Interviewer: What surface does the binder cover? The target is a putative nucleotide-binding protein from Thermococcus that contains a PIN domain, and the sequence may represent just one domain.

Target: MVPVINDIVFSEFLFHYIALKTGVSPFTIKKRGEIGKVILTEEPKDFLNQFHVLPTDDEVLEVSYGLIRKHNLLPNDAIILATCLVFEVRNFGTLDSDLKQAGEKEGLNVLP

The starting design is a 77-residue minibinder: MSPREERGQRLALLMMLYVAAKRAGDTDTKQLVVNAFSMSLSERRRNAERFRRAYERYLAGEVPVSEERFIELLLKN

The predicted pose of the binder on its target:
């Protein structure tokens, strides 16, 4: 099975990519007006094309709202979990213990 | 660092590894990186030496993260 990602995971990647390319906080790069200089190339897009990127549509958002209430999840985690439920992704990888527990309660096979 | 931040940093490092391997025509390393996202912890441990070699080849001197830290991030559950 090819691992899936969504908009939230994509966003987290790019945040850290900026830090790794520059050696400084992405917030500092933003203050310098230099984000566009860091994200010039197709490199991060080529990597993401190896993974199935699932959309955050209206159904995902509606489901995520319920998951926030049910599992005490912060919004980004709730959107990730909702994406899995809406698109029936049964195998789900996370290092976040709260998200792992919520996924298991929703019947997902949470990968290590 | 929080587990969520470590997940993001691991993803970014694997992304950079993939891109460098692609540029070098290193299909084995490209596939190793893609596979990493479905590997169990046991599988990541079994492949740790491959990841170390990939770091040495492509990331050493390119990122502020040491080899030891990269492997630590990779082997976290």
């Amino acid at each position: 099975m090819v691992p899936v990602i969504n908009d939230i995971v994509f966003s987290e990647f790019l945040f850290h990519y900026i830090a790794l390319k520059t050696g400084v906080s992405p917030f500092t790069i933003k203050k310098r007006g230099e984000i566009g200089k860091v994200i010039l190339t197709e490199e991060p897009k080529d990597f993401l094309n190896q993974f199935h990127v699932l959309p955050t549509d209206d159904e995902v958002l509606e489901v995520s709202y319920g998951l926030i209430r049910k599992h005490n999840l912060l919004p980004n985690d709730a959107i990730i979990l909702a994406t899995c439920l809406v698109f029936e992704v049964r195998n789900f990888g996370t290092l976040d213990s709260d998200l792992k527990q919520a996924g298991e309660k929703e019947g997902l096979n949470v990968l290590p | 660092m929080s587990p969520r931040e470590e997940r993001g940093q691991r993803l970014a490092l694997l992304m950079m590894l993939y891109v460098a391997a692609k540029r070098a025509g290193d299909t084995d390393t490209k596939q190793l990186v893609v596979n990493a996202f479905s590997m169990s912890l046991s599988e990541r441990r079994r492949n740790a030496e491959r990841f170390r070699r990939a770091y040495e080849r492509y990331l050493a001197g390119e990122v502020p993260v040491s080899e030891e830290r990269f492997i630590e991030l990779l082997l976290k559950n």

Designer: It covers a largely helical surface with hydrophobic side chains, including the target's F13, Y17, L20, F47 and F51, alongside the acidic E12, E43 and D77. The binder lays its first helix across this patch, with further contacts from its second helix and a loop. All structures and outcomes here are computed, and none is a measurement.

Interviewer: Each round is compared with the reference, the best design so far. What does L14Y do in the binder's first helix?

Designer: The modelled interaction is about the same. Leucine only grazes the target's F47, and tyrosine finds no consistent partner. The binder's A12 picks up the target's L20, without apparent benefit. The starting design remains the reference.

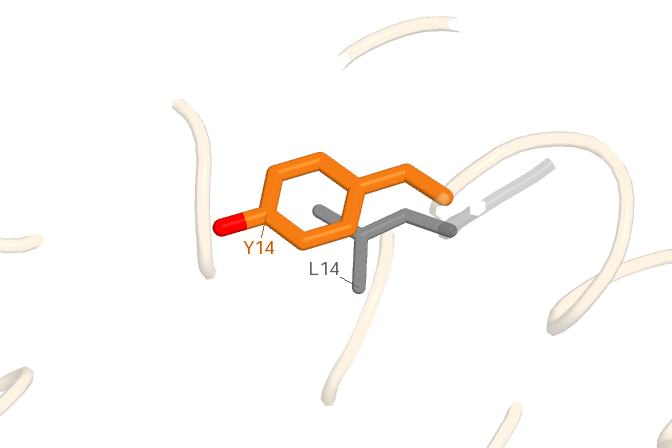
L14Y, with no target residue near enough to draw; close-ups show the old side chain in gray, the new one in orange and target residues in blue. Throughout, dashed lines are the polar contacts of just the one model drawn; some don't hold up in repeat predictions, and the text doesn't count them.

Interviewer: And A12S, in the same helix?

Designer: That weakens the modelled interaction, so alanine stays. Its methyl group rests against the target's H16, whereas the serine variant has no reliable predicted placement. A hydroxyl may be costly to bury here, and serine also favors a helix less than alanine does.

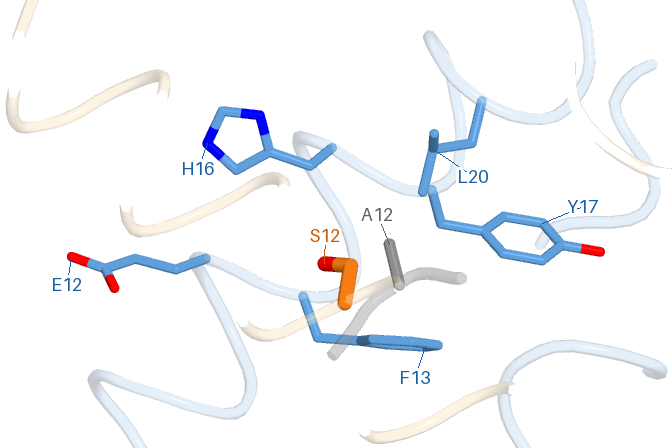
A12S with the target's E12, F13, H16, Y17 and L20.

Interviewer: What about N77V, at the binder's C-terminus?

Designer: There is no real change in the modelled interaction. Asparagine and valine both just brush the target's L95. Elsewhere, the binder's M16 loses its packing against the target's L20, and the binder's R23 its packing against the target's E43, at no evident cost. The substitution is not kept.

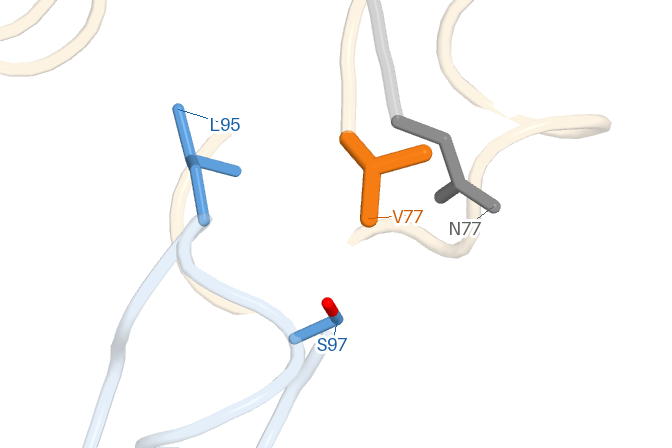
N77V near the target's L95 and S97, with the old binder laid onto the new pose.

Interviewer: How does E62R, a charge reversal in a binder loop, fare?

Designer: The modelled interaction gets weaker, and glutamate is retained. It has only a glancing contact with the target's L20, yet with arginine the binder's position becomes uncertain. That small contact doesn't explain the loss.

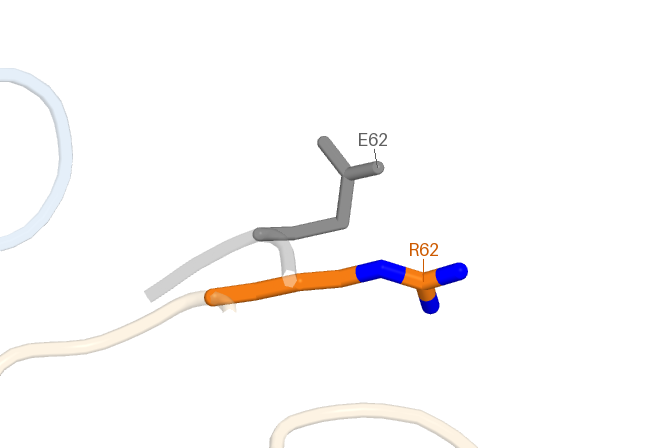
E62R, with no target residue close enough to be shown.

Interviewer: What happens with V33K in the second helix?

Designer: It gives a weaker modelled interaction. Valine lies at the fringe of the target's F47, and the lysine variant cannot be placed with confidence. A long, charged side chain may be a poor neighbor for that aromatic ring. The reference is unchanged.

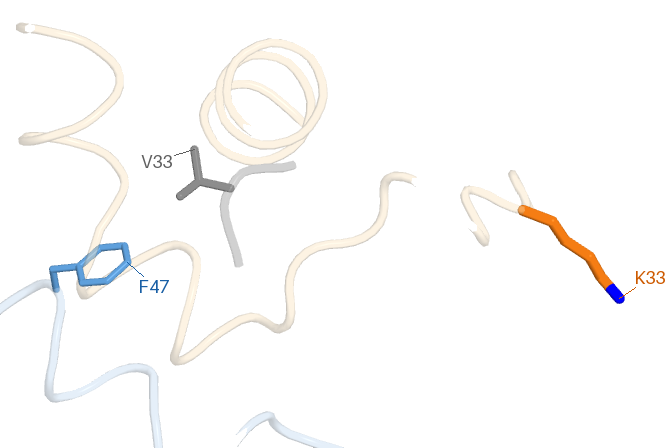
V33K beside the target's F47, with the variant laid onto the earlier design's pose.

Interviewer: Back in the first helix, what comes of G8Q?

Designer: The modelled interaction weakens. Glycine only just reaches the target's H16, and glutamine leaves no dependable arrangement of the two proteins. Glutamine normally suits a helix better, so I suspect there is little room for a side chain here. Glycine stays.

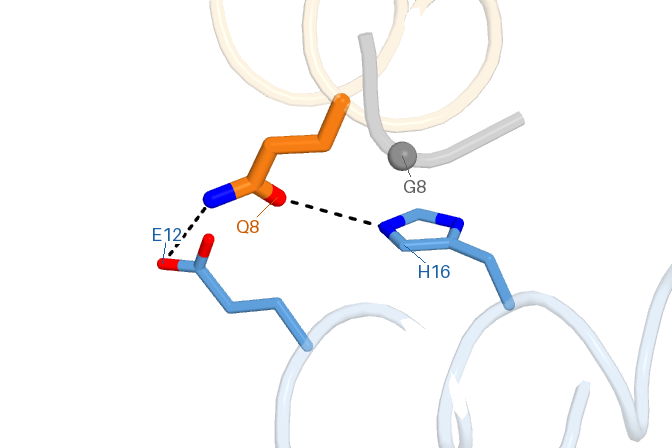
G8Q with the target's E12 and H16.

Interviewer: What does A12Y do?

Designer: It makes the modelled interaction weaker and is dropped. Alanine's contact with the target's H16 gives way to an uncertain pose. Taken with serine, this suggests a snug spot for a small, nonpolar group: tyrosine is probably too bulky, and serine too polar.

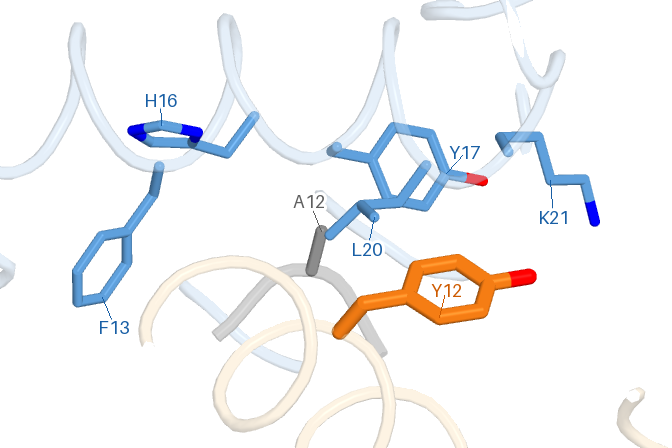
A12Y among the target's F13, H16, Y17, L20 and K21.

Interviewer: And L14F, in that same helix?

Designer: The modelled interaction holds roughly steady. Phenylalanine, like leucine, merely skims the target's F47. The binder's R7 gains packing against the target's T94, and its A12 against the target's L20, but the reference stands. Neither aromatic tried at position 14 makes much difference, which fits a site on the margin of the interface.

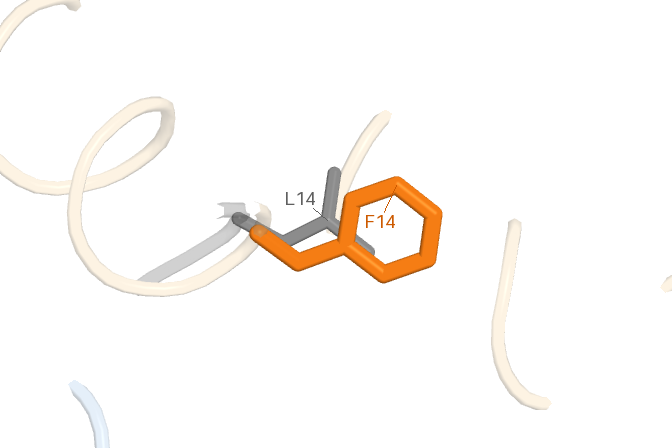
L14F, with no target residue within drawing distance.

Interviewer: What about V33A in the second helix?

Designer: A weaker modelled interaction results, so valine remains. Its light touch on the target's F47 is replaced by an unreliable pose. Since both lysine and alanine lose ground, a medium-sized hydrophobic group may be needed, perhaps to support the binder's own fold. The target contact alone seems too slight to explain it.

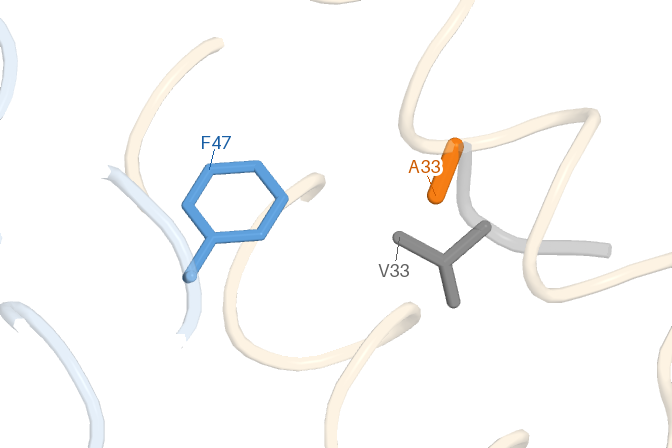
V33A next to the target's F47.

Interviewer: How does L13T turn out, in the first helix?

Designer: The modelled interaction is weaker, and leucine is kept. It packs against the target's L20, while the threonine variant has no trustworthy placement. Threonine is shorter, more polar and less comfortable in a helix, so it probably cannot reproduce that hydrophobic pairing.

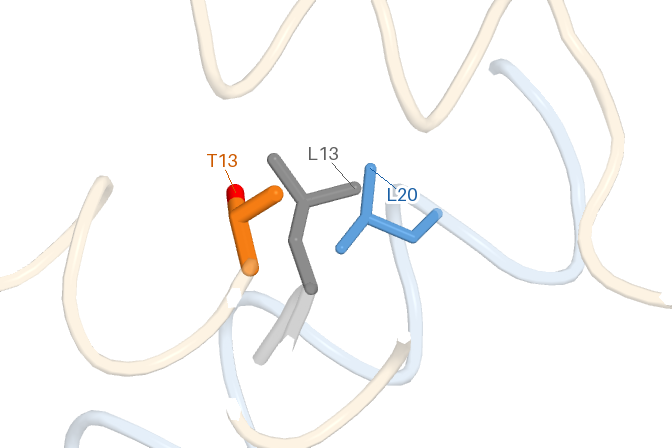
L13T near the target's L20, with the variant laid onto the earlier design's pose.

Interviewer: Farther along that helix, what does V19I do?

Designer: The modelled interaction gets stronger, and this design becomes the reference. Valine packs against the target's E43, and isoleucine keeps that contact while also reaching P44. Its extra carbon plausibly fills space beside the proline ring.

Elsewhere, the binder's F37 gains the target's F13. The binder's R7 and A12 also gain the target's T94 and L20, respectively, but those contacts appeared with L14F without helping, so they are less persuasive explanations.

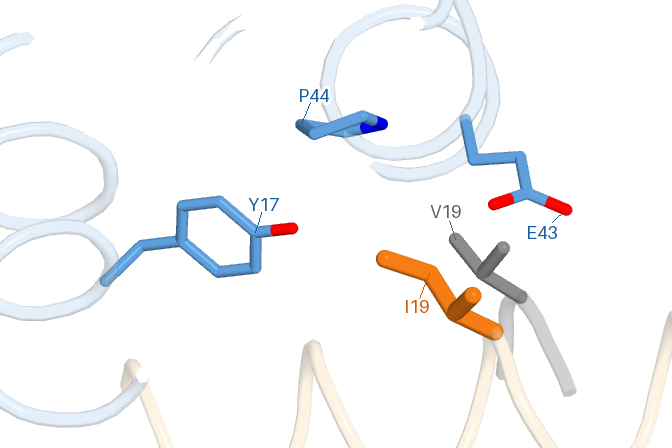
V19I with the target's Y17, E43 and P44.

Interviewer: With I19 in place, what happens with Y18E next door?

Designer: The modelled interaction becomes much weaker, and the substitution is discarded. Tyrosine packs against the target's F47 and Q50 and forms a hydrogen bond with Q50. With glutamate, no convincing pose emerges. Losing the ring probably removes valuable packing, and a negative charge may be unwelcome near the target's D46.

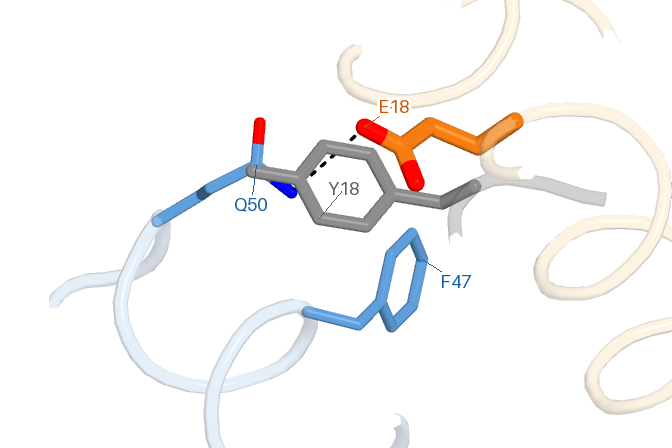
Y18E beside the target's F47 and Q50.

Interviewer: And Y18W at the same position?

Designer: Tryptophan strengthens the modelled interaction and joins I19 in the reference. It preserves the packing against the target's F47 and Q50 and extends it to D46, although the hydrogen bond to Q50 disappears. Together with the glutamate result, this suggests that broad aromatic coverage matters more here than that bond.

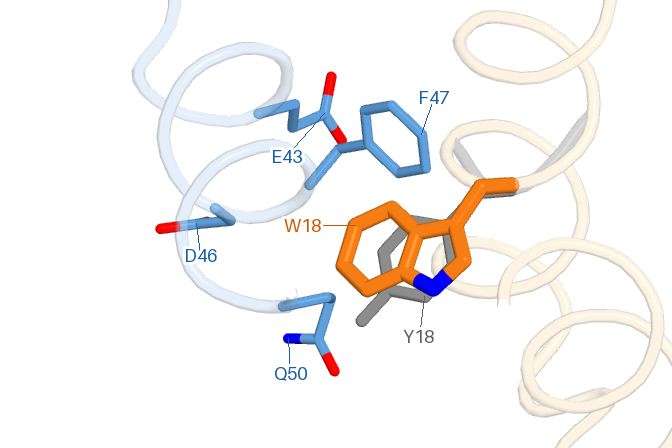
Y18W with the target's E43, D46, F47 and Q50.

Interviewer: What is the effect of V65W, in a binder loop?

Designer: The modelled interaction weakens sharply, so valine stays. It makes only marginal contact with the target's L20, and the tryptophan variant has no secure placement. The large ring might crowd the interface or distort the loop, but the contacts don't settle the cause.

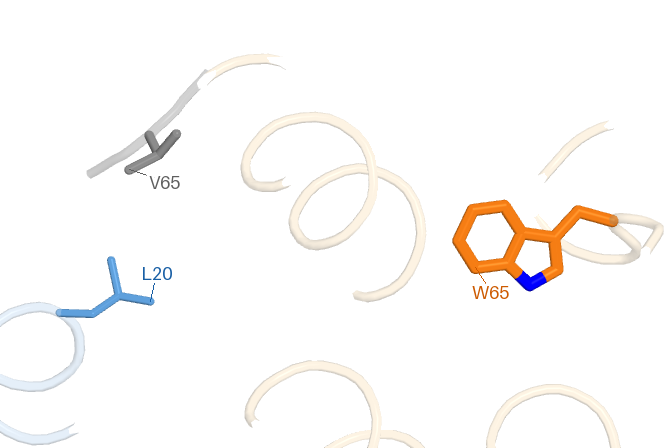
V65W near the target's L20, with the variant laid onto the earlier design's pose.

Interviewer: What about R23L in the first helix?

Designer: That leaves the modelled interaction far weaker. Arginine packs against the target's E43 and forms a salt bridge with it, whereas the leucine variant's pose is uncertain. Leucine cannot pair with a carboxylate. Since the packing was lost harmlessly with N77V, the charge pairing is the likelier reason to keep arginine, and the reference does keep it.

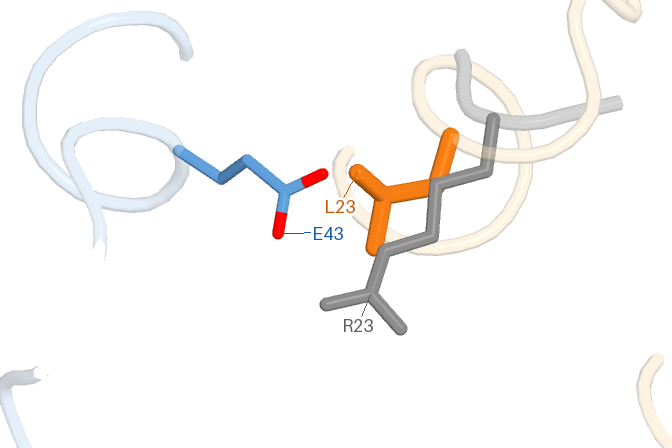
R23L beside the target's E43, with the variant laid onto the earlier design's pose.

Interviewer: How does L13Y fare?

Designer: The modelled interaction is much weaker, and the reference is unchanged. Leucine's packing against the target's L20 again gives way to an unreliable placement. With both the smaller threonine and the larger tyrosine losing out, I infer that this site prefers leucine's size and wholly nonpolar side chain.

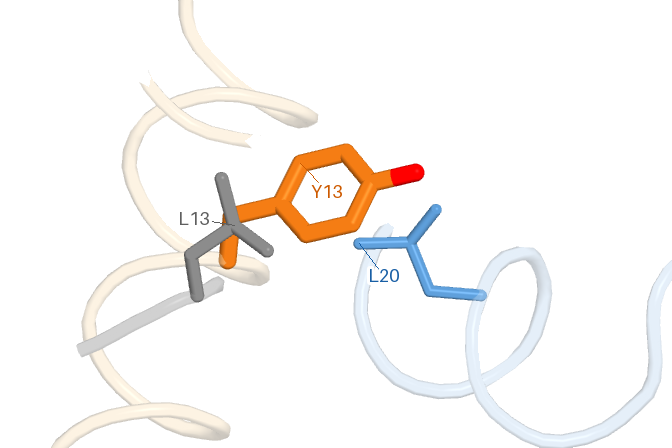
L13Y next to the target's L20.

Interviewer: And L11N, also in the first helix?

Designer: The modelled interaction grows stronger, making this the new reference. Leucine touched the target's F47 in the starting design, but by this round it packs only against F13, as does asparagine. Elsewhere, the binder's F37 gains the target's T94, while the binder's R23 loses its packing against the target's E43.

A smaller, polar side chain may let the neighbors settle differently. That is tentative, because the contact at position 11 itself doesn't explain the gain.

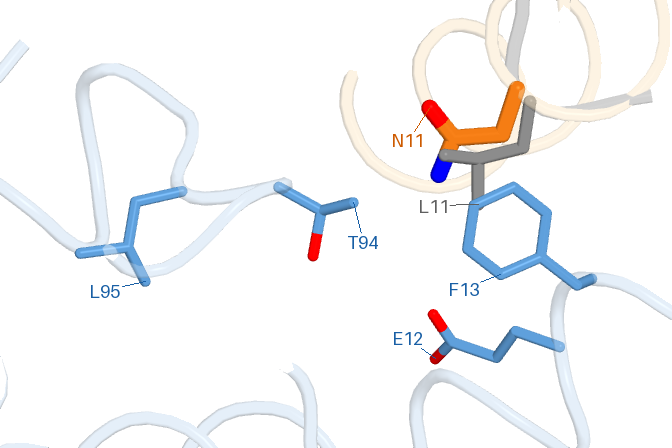
L11N with the target's E12, F13, T94 and L95.

Interviewer: What does F37L do in the second helix?

Designer: It weakens the modelled interaction, so phenylalanine is retained. The ring packs against the target's P3, F13, F47, F51, G93 and T94, while leucine keeps only F13 and F51. The binder's V33 gains packing against the target's F47, apparently too little to compensate. Both side chains are hydrophobic, so the ring's reach and flat shape probably make the difference.

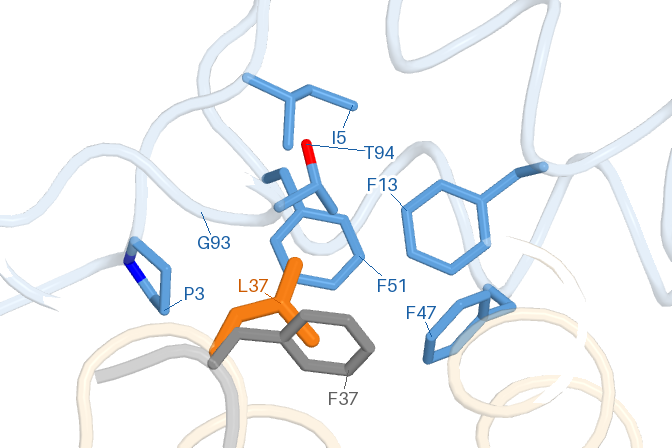
F37L among the target's P3, I5, F13, F47, F51, G93 and T94.

Interviewer: Which design is best overall?

Designer: The one carrying V19I, Y18W and L11N. Its modelled interaction is far stronger than the starting design's, and its interface is predicted with confidence.

Its sequence is: MSPREERGQRNALLMMLWIAAKRAGDTDTKQLVVNAFSMSLSERRRNAERFRRAYERYLAGEVPVSEERFIELLLKN

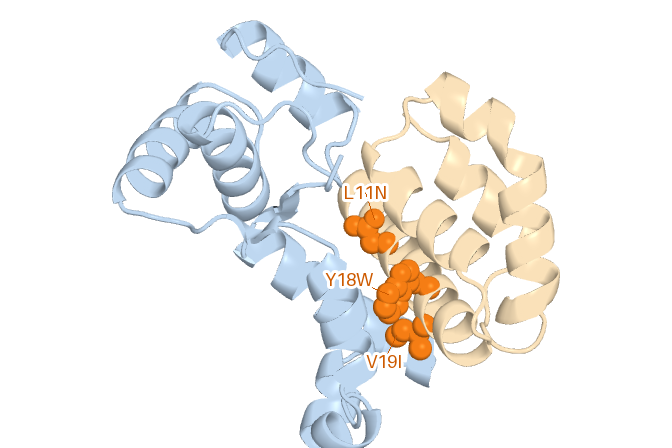
The whole final complex, with the target in pale blue, the binder in pale orange and side chains that differ from the start as orange spheres.

Interviewer: So what does this target want from a binder?

Designer: The predictions favor closely fitted hydrophobic coverage, with aromatics at specific sites. The binder's F37 spans the patch around the target's F13, F47 and F51, and W18 covers the target's D46, F47 and Q50. Isoleucine at binder position 19 reaches the target's P44. By the target's H16 and L20, the preference is for a small alanine at binder position 12 and leucine at 13. The binder's M15 and M16 also pack against the target, including its Y17, though neither is varied.

Positive side chains are favored opposite the target's acids. The clearest evidence is for the binder's R23, paired with the target's E43, even though it also lies near the like-charged K21. In the final model, the binder's R4 pairs with the target's E12, R7 with E12, D77 and D96, and K22 with D46, but no substitution tests those pairs. At binder position 11, asparagine is preferred to leucine for reasons that remain unclear.

The predictions argue against added bulk at binder positions 8, 12, 13 and 65, and against small polar replacements at 12 and 13. They also disfavor giving up the aromatic rings at 18 and 37, the arginine at 23, the valine at 33 or the glutamate at 62. The substitutions tried at 14 and 77 make little difference, so the favored move is to extend packing where the binder already meets the target and has room to grow.